# Antibody substitutions against a Eubacteriales nucleotidyltransferase

The target is a nucleotidyltransferase from Eubacteriales, possibly a single domain of it. The site is a set of beta strands and adjoining loops, with hydrophobic and aromatic side chains lying among charged ones.

Target sequence: MSKLYREPVEAREDGCGRPAAFRWRGRWYKVESVALVRPGIYNTWEPDRWRVFTRDGGVFELARDKDKKWMLWRVWD

Starting antibody Fv: VH: DVQLQESGPSLVKPSQTLSLTCSVTGDSSRSKFWSWIRKFPGNRLEYMGFVIGKDDTYYNPSLKSRISITRDTSKNQYYLDLNSVTTEDTATYYCANPVLNYWGQGTLVTVSA VL: DIVLTQSPATLSVTPGNSVSLSCRASQSIRDTLHWYQQKSHESPRLLIKYNSERMSGIPSRFSGSGSGTDFTLSINSVETEDFGMYFCQQEINNRYTFGGGTKLEIK

Predicted structure:
């Protein structure tokens, strides 16, 4: 079970606007790879978001709000 | 480097449960996202489903009543159970993390009386 | 579900010539279209993600173009190691689907 957070995070972007690193609760996470998660037209409740695979094996979802601020959307334990 | 290895029986009888194990080793073996994908005779690929995190799963709706994907993090293993198989389930089964481009070498499972 | 239709089913080409492989989606998937290659007796290999981002180690003769519903994989000057199956794949709404594939074979 994932946990929904909707918690602001500080993030660094690559040259294409993708997350390259982010800071959450005092720790920086280095991004190994990302996947774009798009809910499609039938699910307007959820934002488009980046599924982030960190170098330590974690899986997170980061979204940008309409003000272009990064938000932690979901964490898997 | 990541290595994935599928294991399990190569022959299963109709109506039985097909059970496969994916063993993961290497630098990115700690990933919390793993998929099962199969290739039918005739070269069609089907994405079967994935497990993410501890126990969150997404299954192909065509398999939803028959499929179970689970993991044992202490063994770094991922399991596929496909119930009530028929000859149409004959395929090469892959475990993978396609986003990170990690694929097992595949295991052919034949469903035959 | 979103259906991906690949055409042609089989494409015969003489090495050195260029080809284009088509993938059409039943509804818009924006740019969330990926291309895989699978040679005989090998596992699939991701070539291009998000329509246009070539994976590390993939030769520059491979390129992707298009958007929305209409996508093309181009292979400029086909080499003998390029023969095999090519699949497109989309991932809208955590629903991962593959196209039916295009077989690239020697003419």
């Amino acid at each position: 079970m994932s946990k929904l957070y909707r918690e602001p995070v500080e993030a660094r972007e690559d040259g294409c606007g993708r997350p390259a690193a982010f800071r959450w609760r005092g720790r920086w996470y280095k991004v190994e790879s990302v996947a774009l998660v798009r809910p499609g037209i039938y699910n307007t409740w959820e934002p488009d978001r980046w599924r982030v695979f960190t170098r330590d094996g974690g899986v997170f979802e980061l979204a940008r709000d309409k003000d272009k601020k990064w938000m932690l959307w979901r964490v898997w334990d | 480097d990541v290595q994935l290895q599928e294991s399990g029986p190569s022959l299963v009888k109709p109506s039985q449960t097909l059970s496969l194990t994916c063993s993961v080793t290497g630098d990115s073996s700690r990933s919390k996202f793993w998929s099962w994908i199969r290739k039918f005779p005739g070269n069609r690929l089907e994405y079967m489903g994935f497990v993410i995190g501890k126990d969150d799963t997404y299954y192909n709706p065509s398999l939803k009543s028959r499929i179970s994907i689970t993991r044992d993090t202490s063994k770094n293993q991922y399991y596929l159970d496909l119930n009530s198989v028929t000859t149409e389930d004959t395929a090469t089964y892959y475990c993978a993390n396609p986003v990170l481009n990690y694929w097992g070498q595949g295991t052919l499972v034949t469903v035959s009386a | 579900d979103i259906v991906l239709t690949q055409s042609p089913a089989t494409l015969s080409v003489t090495p050195g010539n260029s080809v284009s492989l088509s993938c059409r989606a039943s509804q818009s998937i924006r740019d969330t279209l990926h291309w895989y290659q699978q040679k005989s007796h090998e596992s699939p290999r991701l070539l291009i993600k998000y329509n246009s981002e070539r994976m590390s180690g993939i030769p520059s003769r491979f390129s992707g173009s298009g958007s929305g519903t209409d996508f093309t994989l181009s292979i400029n000057s086909v080499e003998t190691e390029d023969f095999g199956m090519y699949f497109c794949q989309q991932e809208i709404n955590n629903r991962y689907t593959f196209g039916g594939g295009t077989k690239l074979e020697i003419k």

Numbering runs sequentially along each chain, not by an antibody scheme. All structures and binding effects here are computed, and none has been measured.

## Round 1: heavy-chain D55->Y + heavy-chain Y102->E + light-chain Y50->N + light-chain I92->F

Heavy-chain D55 hydrogen-bonds to the target's M1 backbone, and heavy-chain Y102 to its E32. Light-chain Y50 rests against target L36 and bonds to its backbone, while light-chain I92 lies against target R38. The predicted binding call is a large loss. The variant cannot be placed reliably, and no single substitution can be blamed, so the starting design remains the running best.

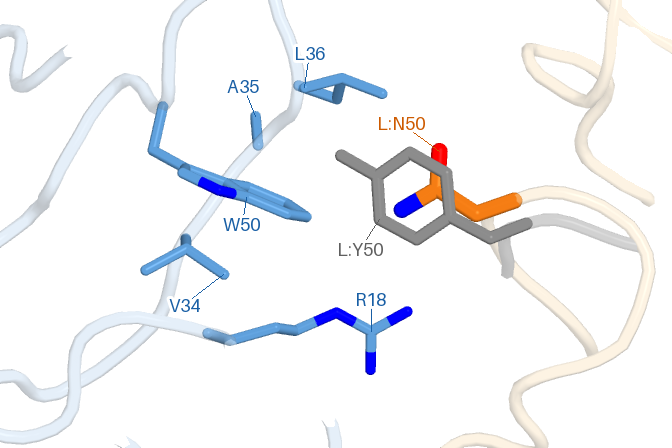
Light-chain Y50->N on the earlier pose near target V34, A35 and L36, with the old side chain gray, the new one orange and target residues blue. In every panel, a dashed line is a polar contact in that particular model; the text counts only contacts that most of the models share.

## Round 2: light-chain E91->N

Light-chain E91, in CDR-L3, only grazes target A35 and L36. The substitution seems to leave predicted affinity about intact. Asparagine settles against A35 and light-chain K49 gains a salt bridge to target E32, but heavy-chain Y102 lets go of E32. Gains and losses may cancel, and the change is not kept.

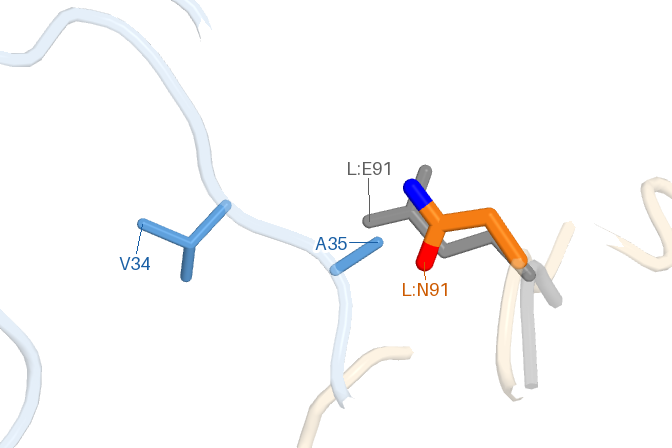
Light-chain E91->N near target V34 and A35, with the old binder laid onto the new pose.

## Round 3: light-chain N94->S

Light-chain N94, also in CDR-L3, hydrogen-bonds to target R51. On this prediction, serine would make binding weaker. It merely brushes target V37 and R51, probably being too short to hold the bond. Asparagine stays.

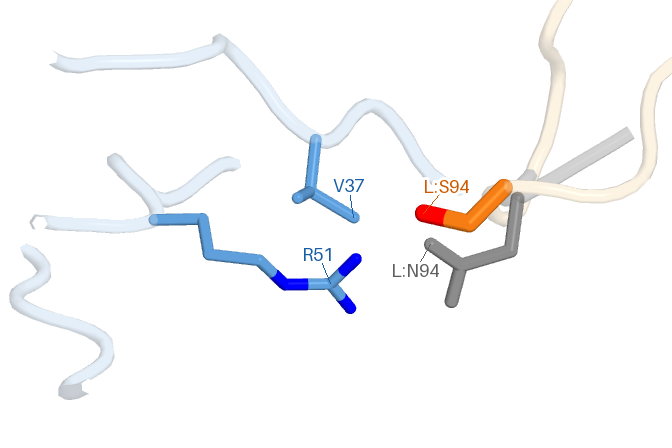
Light-chain N94->S near target V37 and R51.

## Round 4: heavy-chain I52->Y

Heavy-chain I52, in CDR-H2, nestles against target R51, V59 and W76. With tyrosine there, predicted binding is greatly reduced. No convincing pose emerges, plausibly because the ring overfills a space suited to a compact branched side chain. Isoleucine stays.

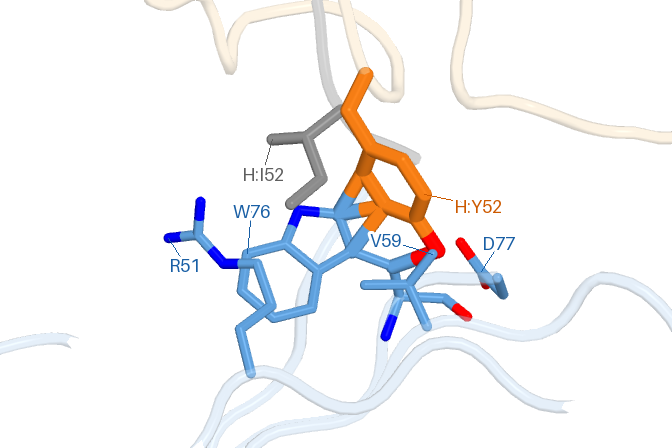
Heavy-chain I52->Y near target R51, V59 and W76.

## Round 5: light-chain R30->Q

Light-chain R30, in CDR-L1, forms a salt bridge with target D48 and lies against the like-charged target R38. The modelled interaction suffers with glutamine. The new side chain leans on target L36 without the salt bridge, which was perhaps worth more than relief from the repulsion. Arginine stays.

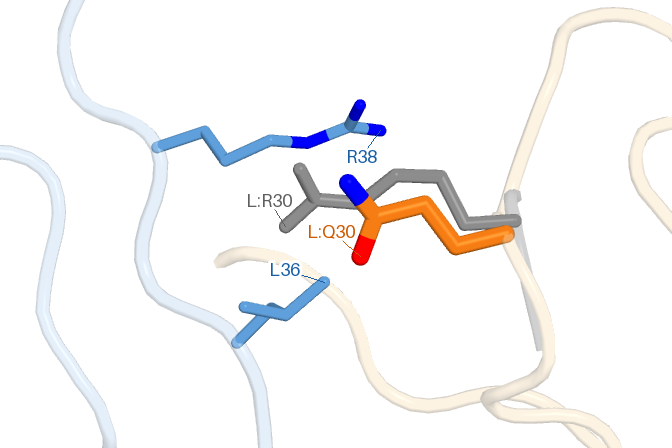
Light-chain R30->Q near target L36 and R38, with the old binder laid onto the new pose.

## Round 6: heavy-chain G53->E

Heavy-chain G53, in CDR-H2, makes only glancing contact with target W76. The computed binding verdict is much worse. The variant has no dependable pose; glutamate may crowd W76, face repulsion from target D77, or strain a turn that needs glycine. It is dropped.

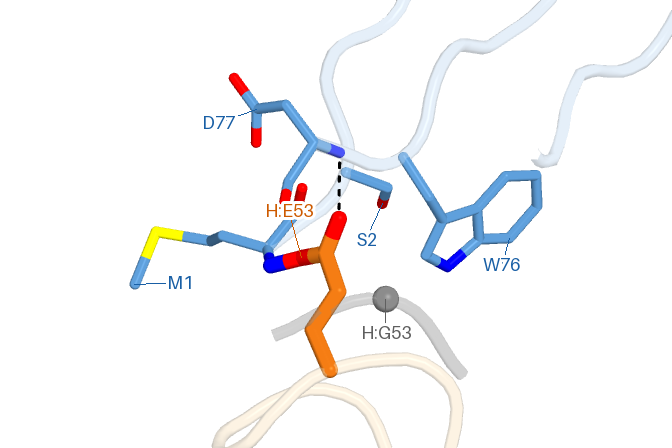
Heavy-chain G53->E near target W76 and D77.

## Round 7: light-chain E53->W

Light-chain E53, in CDR-L2, forms a salt bridge with target R18. The predicted call for tryptophan is a loss. The ring does lie against R18, but that apparently cannot replace the charge pairing. Glutamate stays.

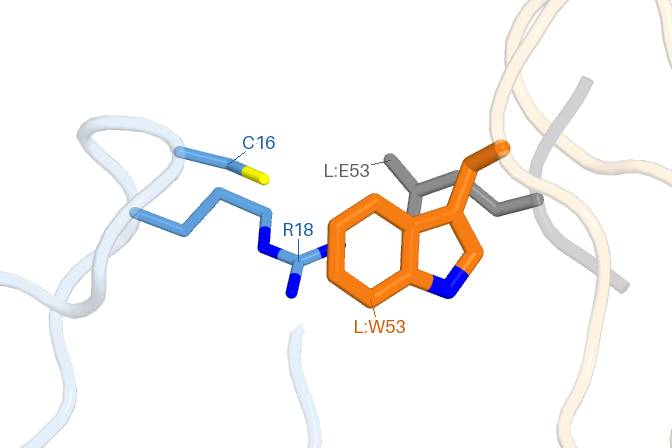
Light-chain E53->W near target C16 and R18.

## Round 8: light-chain D31->N

Light-chain D31, in CDR-L1, forms a salt bridge with target R38. Asparagine seems to enhance predicted affinity. It holds R38 by a neutral hydrogen bond, while heavy-chain P98 replaces V99 against target F53, and heavy-chain L100 and Y102 leave target E32. These contacts do not readily explain the gain. The variant becomes the running best.

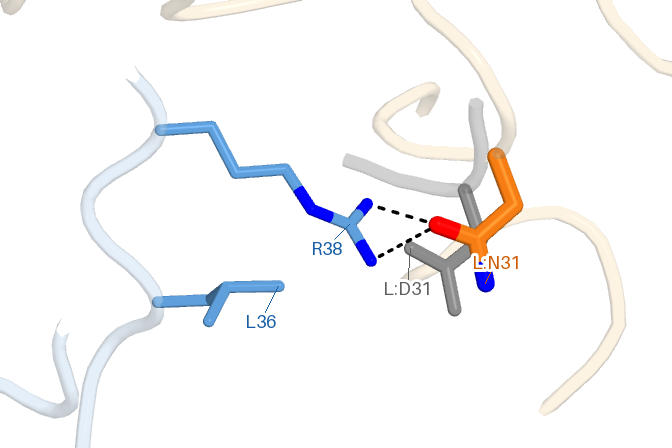
Light-chain D31->N near target L36 and R38.

## Round 9: heavy-chain S29->K

Heavy-chain S29, in CDR-H1, has no lasting contact with the target. On this prediction, lysine would make binding little different. It only skims target D56 and G57, likely too loosely to matter, and is not kept.

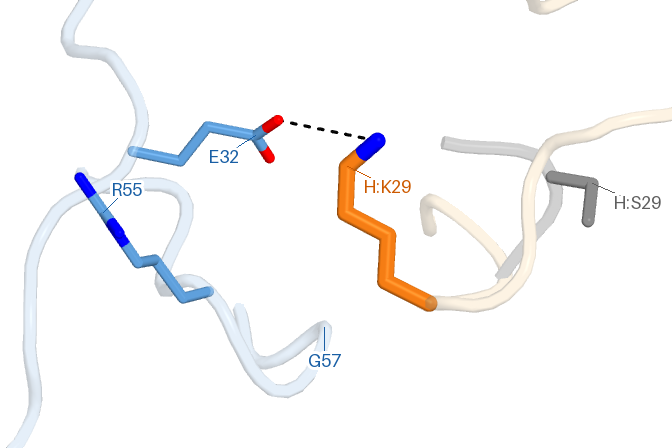
Heavy-chain S29->K near target E32, R55 and G57, with the old binder laid onto the new pose.

## Round 10: light-chain E91->N

In the running best, which now carries light-chain N31, light-chain E91 just grazes target L36. With asparagine at 91, predicted binding is sharply reduced. The pose shifts, N91 only brushes target V34, A35 and L36, and heavy-chain S28 loses a hydrogen bond to target E32. The same substitution was neutral in round 2, so its effect appears to depend on its neighbours. It is dropped.

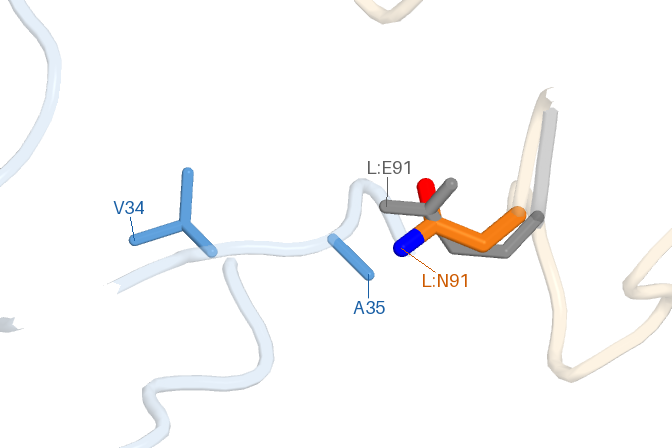
Light-chain E91->N near target V34 and A35, with the old binder laid onto the new pose.

## Round 11: light-chain T32->L

Light-chain T32, in CDR-L1, hydrogen-bonds to target R38 in the running best. The modelled interaction suffers with leucine. It finds hydrophobic partners in target L36 and W50, but the pose shifts and both the R38 bond and the heavy-chain S28 bond to target E32 disappear. In this background the packing seems not to repay those losses, and threonine stays.

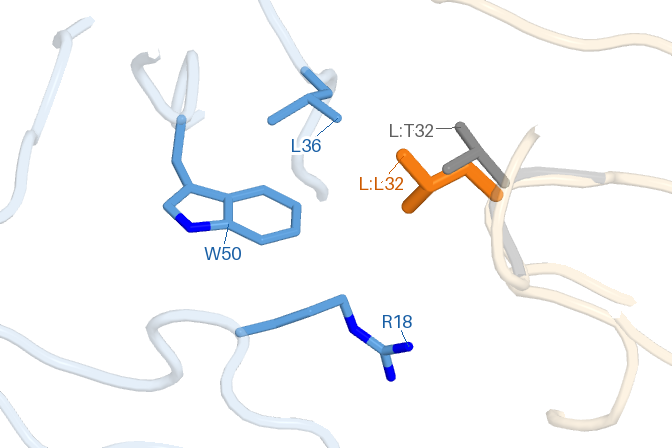
Light-chain T32->L near target L36 and W50, with the old binder laid onto the new pose.

## Round 12: light-chain E53->Q

Light-chain E53 still pairs with target R18. The computed verdict for glutamine is much worse. It makes no stable contact, and light-chain R30, T32 and I92 all lose touch with target R38. Glutamine has nearly glutamate's shape, so this and round 7 suggest that the negative charge is what counts. Glutamate stays.

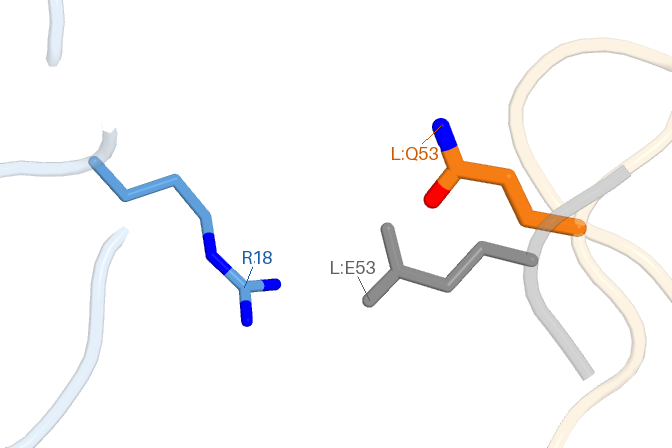
Light-chain E53->Q near target R18.

## Round 13: heavy-chain S29->K + light-chain T32->L + light-chain E91->N + light-chain R95->L

Heavy-chain S29 and light-chain R95, in CDR-L3, have no steady target partners. Light-chain T32 bonds to target R38, and light-chain E91 grazes target L36. The predicted binding call is a large gain, and all four substitutions enter the running best.

The pose shifts. Heavy-chain K29 now forms a salt bridge with target E32 and lies against D56. Light-chain L32 covers target A35, L36 and W50. Light-chain N91 rests on A35 and hydrogen-bonds to the backbone of target V34, while its own backbone bonds to that of L36. Light-chain Q27 picks up target R38, and light-chain L95 remains without a steady contact.

None of the first three substitutions helped alone, and R95->L is untested alone, so the credit belongs to the set. Together they may let the light chain seat closely along the target's strand.

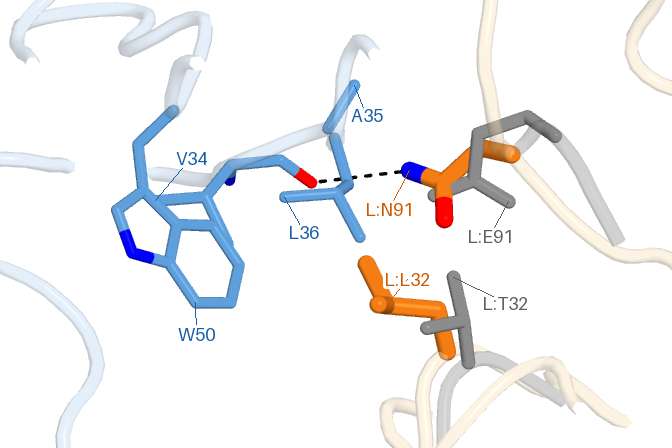
Light-chain T32->L + E91->N near target V34, A35, L36 and W50, with the old binder laid onto the new pose.

## Round 14: heavy-chain Y58->H

Heavy-chain Y58, in CDR-H2, has no persistent target contact. Histidine seems to diminish predicted affinity. It makes no such contact either, and light-chain I92 slips off target R38. The contacts offer no direct explanation, and tyrosine stays.

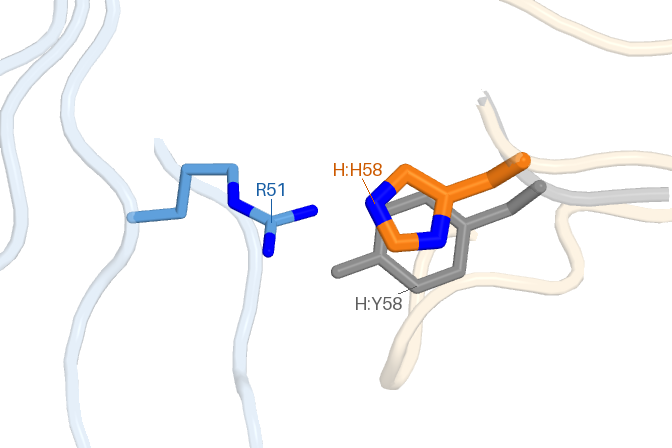
Heavy-chain Y58->H near target R51.

## Round 15: heavy-chain P98->R + light-chain N31->D + light-chain N91->S + light-chain I92->V

Heavy-chain P98, in CDR-H3, now has no steady partner, and light-chain N31 only brushes target C16 and R18. Light-chain N91 holds the target's V34 to L36 stretch, and light-chain I92 lies against L36 and R38. On this prediction, the set would make binding far weaker.

The antibody takes a different pose. Heavy-chain R98 lies on target F53 and bonds to the backbone of T54, G57 and G58. Light-chain D31 pairs with target R55, S91 bonds to target E32, and V92 barely reaches target S33. These contacts apparently do not replace the former grip on the strand, though no one substitution can be singled out. The set is dropped.

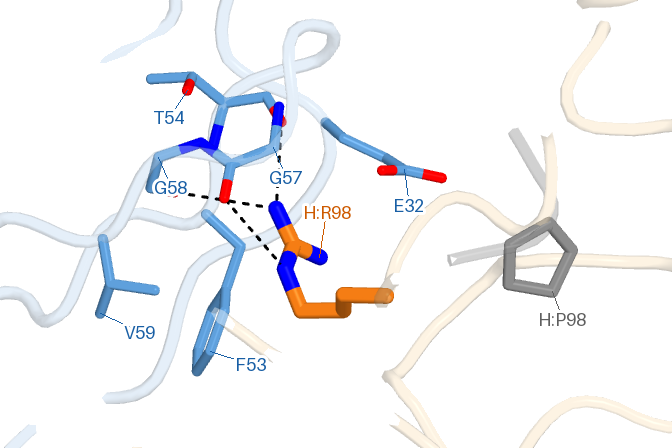
Heavy-chain P98->R near target F53, T54, G57 and G58, with the old binder laid onto the new pose.

## The final design and what the target wants

The overall best is the round 13 design, carrying heavy-chain S29->K and light-chain D31->N + T32->L + E91->N + R95->L. It is predicted to bind far better than the start, with a confidently modelled interface.

Final antibody Fv: VH: DVQLQESGPSLVKPSQTLSLTCSVTGDSKRSKFWSWIRKFPGNRLEYMGFVIGKDDTYYNPSLKSRISITRDTSKNQYYLDLNSVTTEDTATYYCANPVLNYWGQGTLVTVSA VL: DIVLTQSPATLSVTPGNSVSLSCRASQSIRNLLHWYQQKSHESPRLLIKYNSERMSGIPSRFSGSGSGTDFTLSINSVETEDFGMYFCQQNINNLYTFGGGTKLEIK

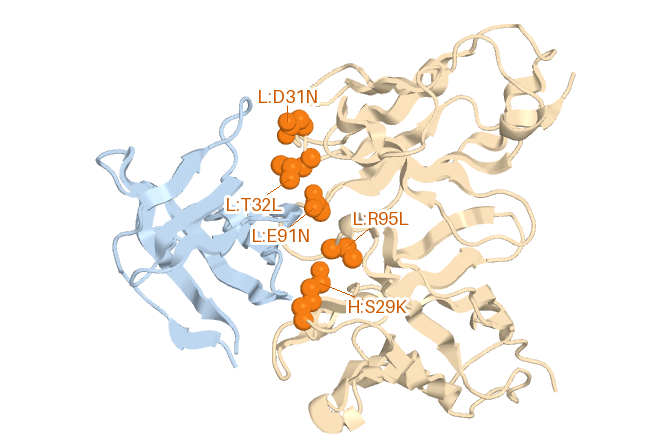
The final complex, target pale blue and binder pale orange, with side chains that differ from the start as orange spheres.

The predictions favor a binder that combines backbone hydrogen bonds with hydrophobic packing along target V34 to R38. Light-chain Y50, N91 and N93 supply the bonds, and light-chain L32 and I92 add packing. Light-chain L32 and N91 are favored only as a set with heavy-chain K29, which meets target E32, and light-chain L95.

Around that strand, the predictions favor an acid at light-chain 53 for target R18, asparagine at light-chain 94 for target R51, and neutral asparagine at light-chain 31. Arginine is preferred to glutamine at light-chain 30 and ends up against target W50. On the heavy chain, compact I52 suits target R51, V59 and W76, while F33 covers target F53.

They argue against tyrosine at heavy-chain 52, glutamate in place of heavy-chain G53, histidine at heavy-chain 58, serine at light-chain 94 and loss of the charge at light-chain 53. They also caution against judging a substitution in only one background, since the same change can fare differently as its neighbours change.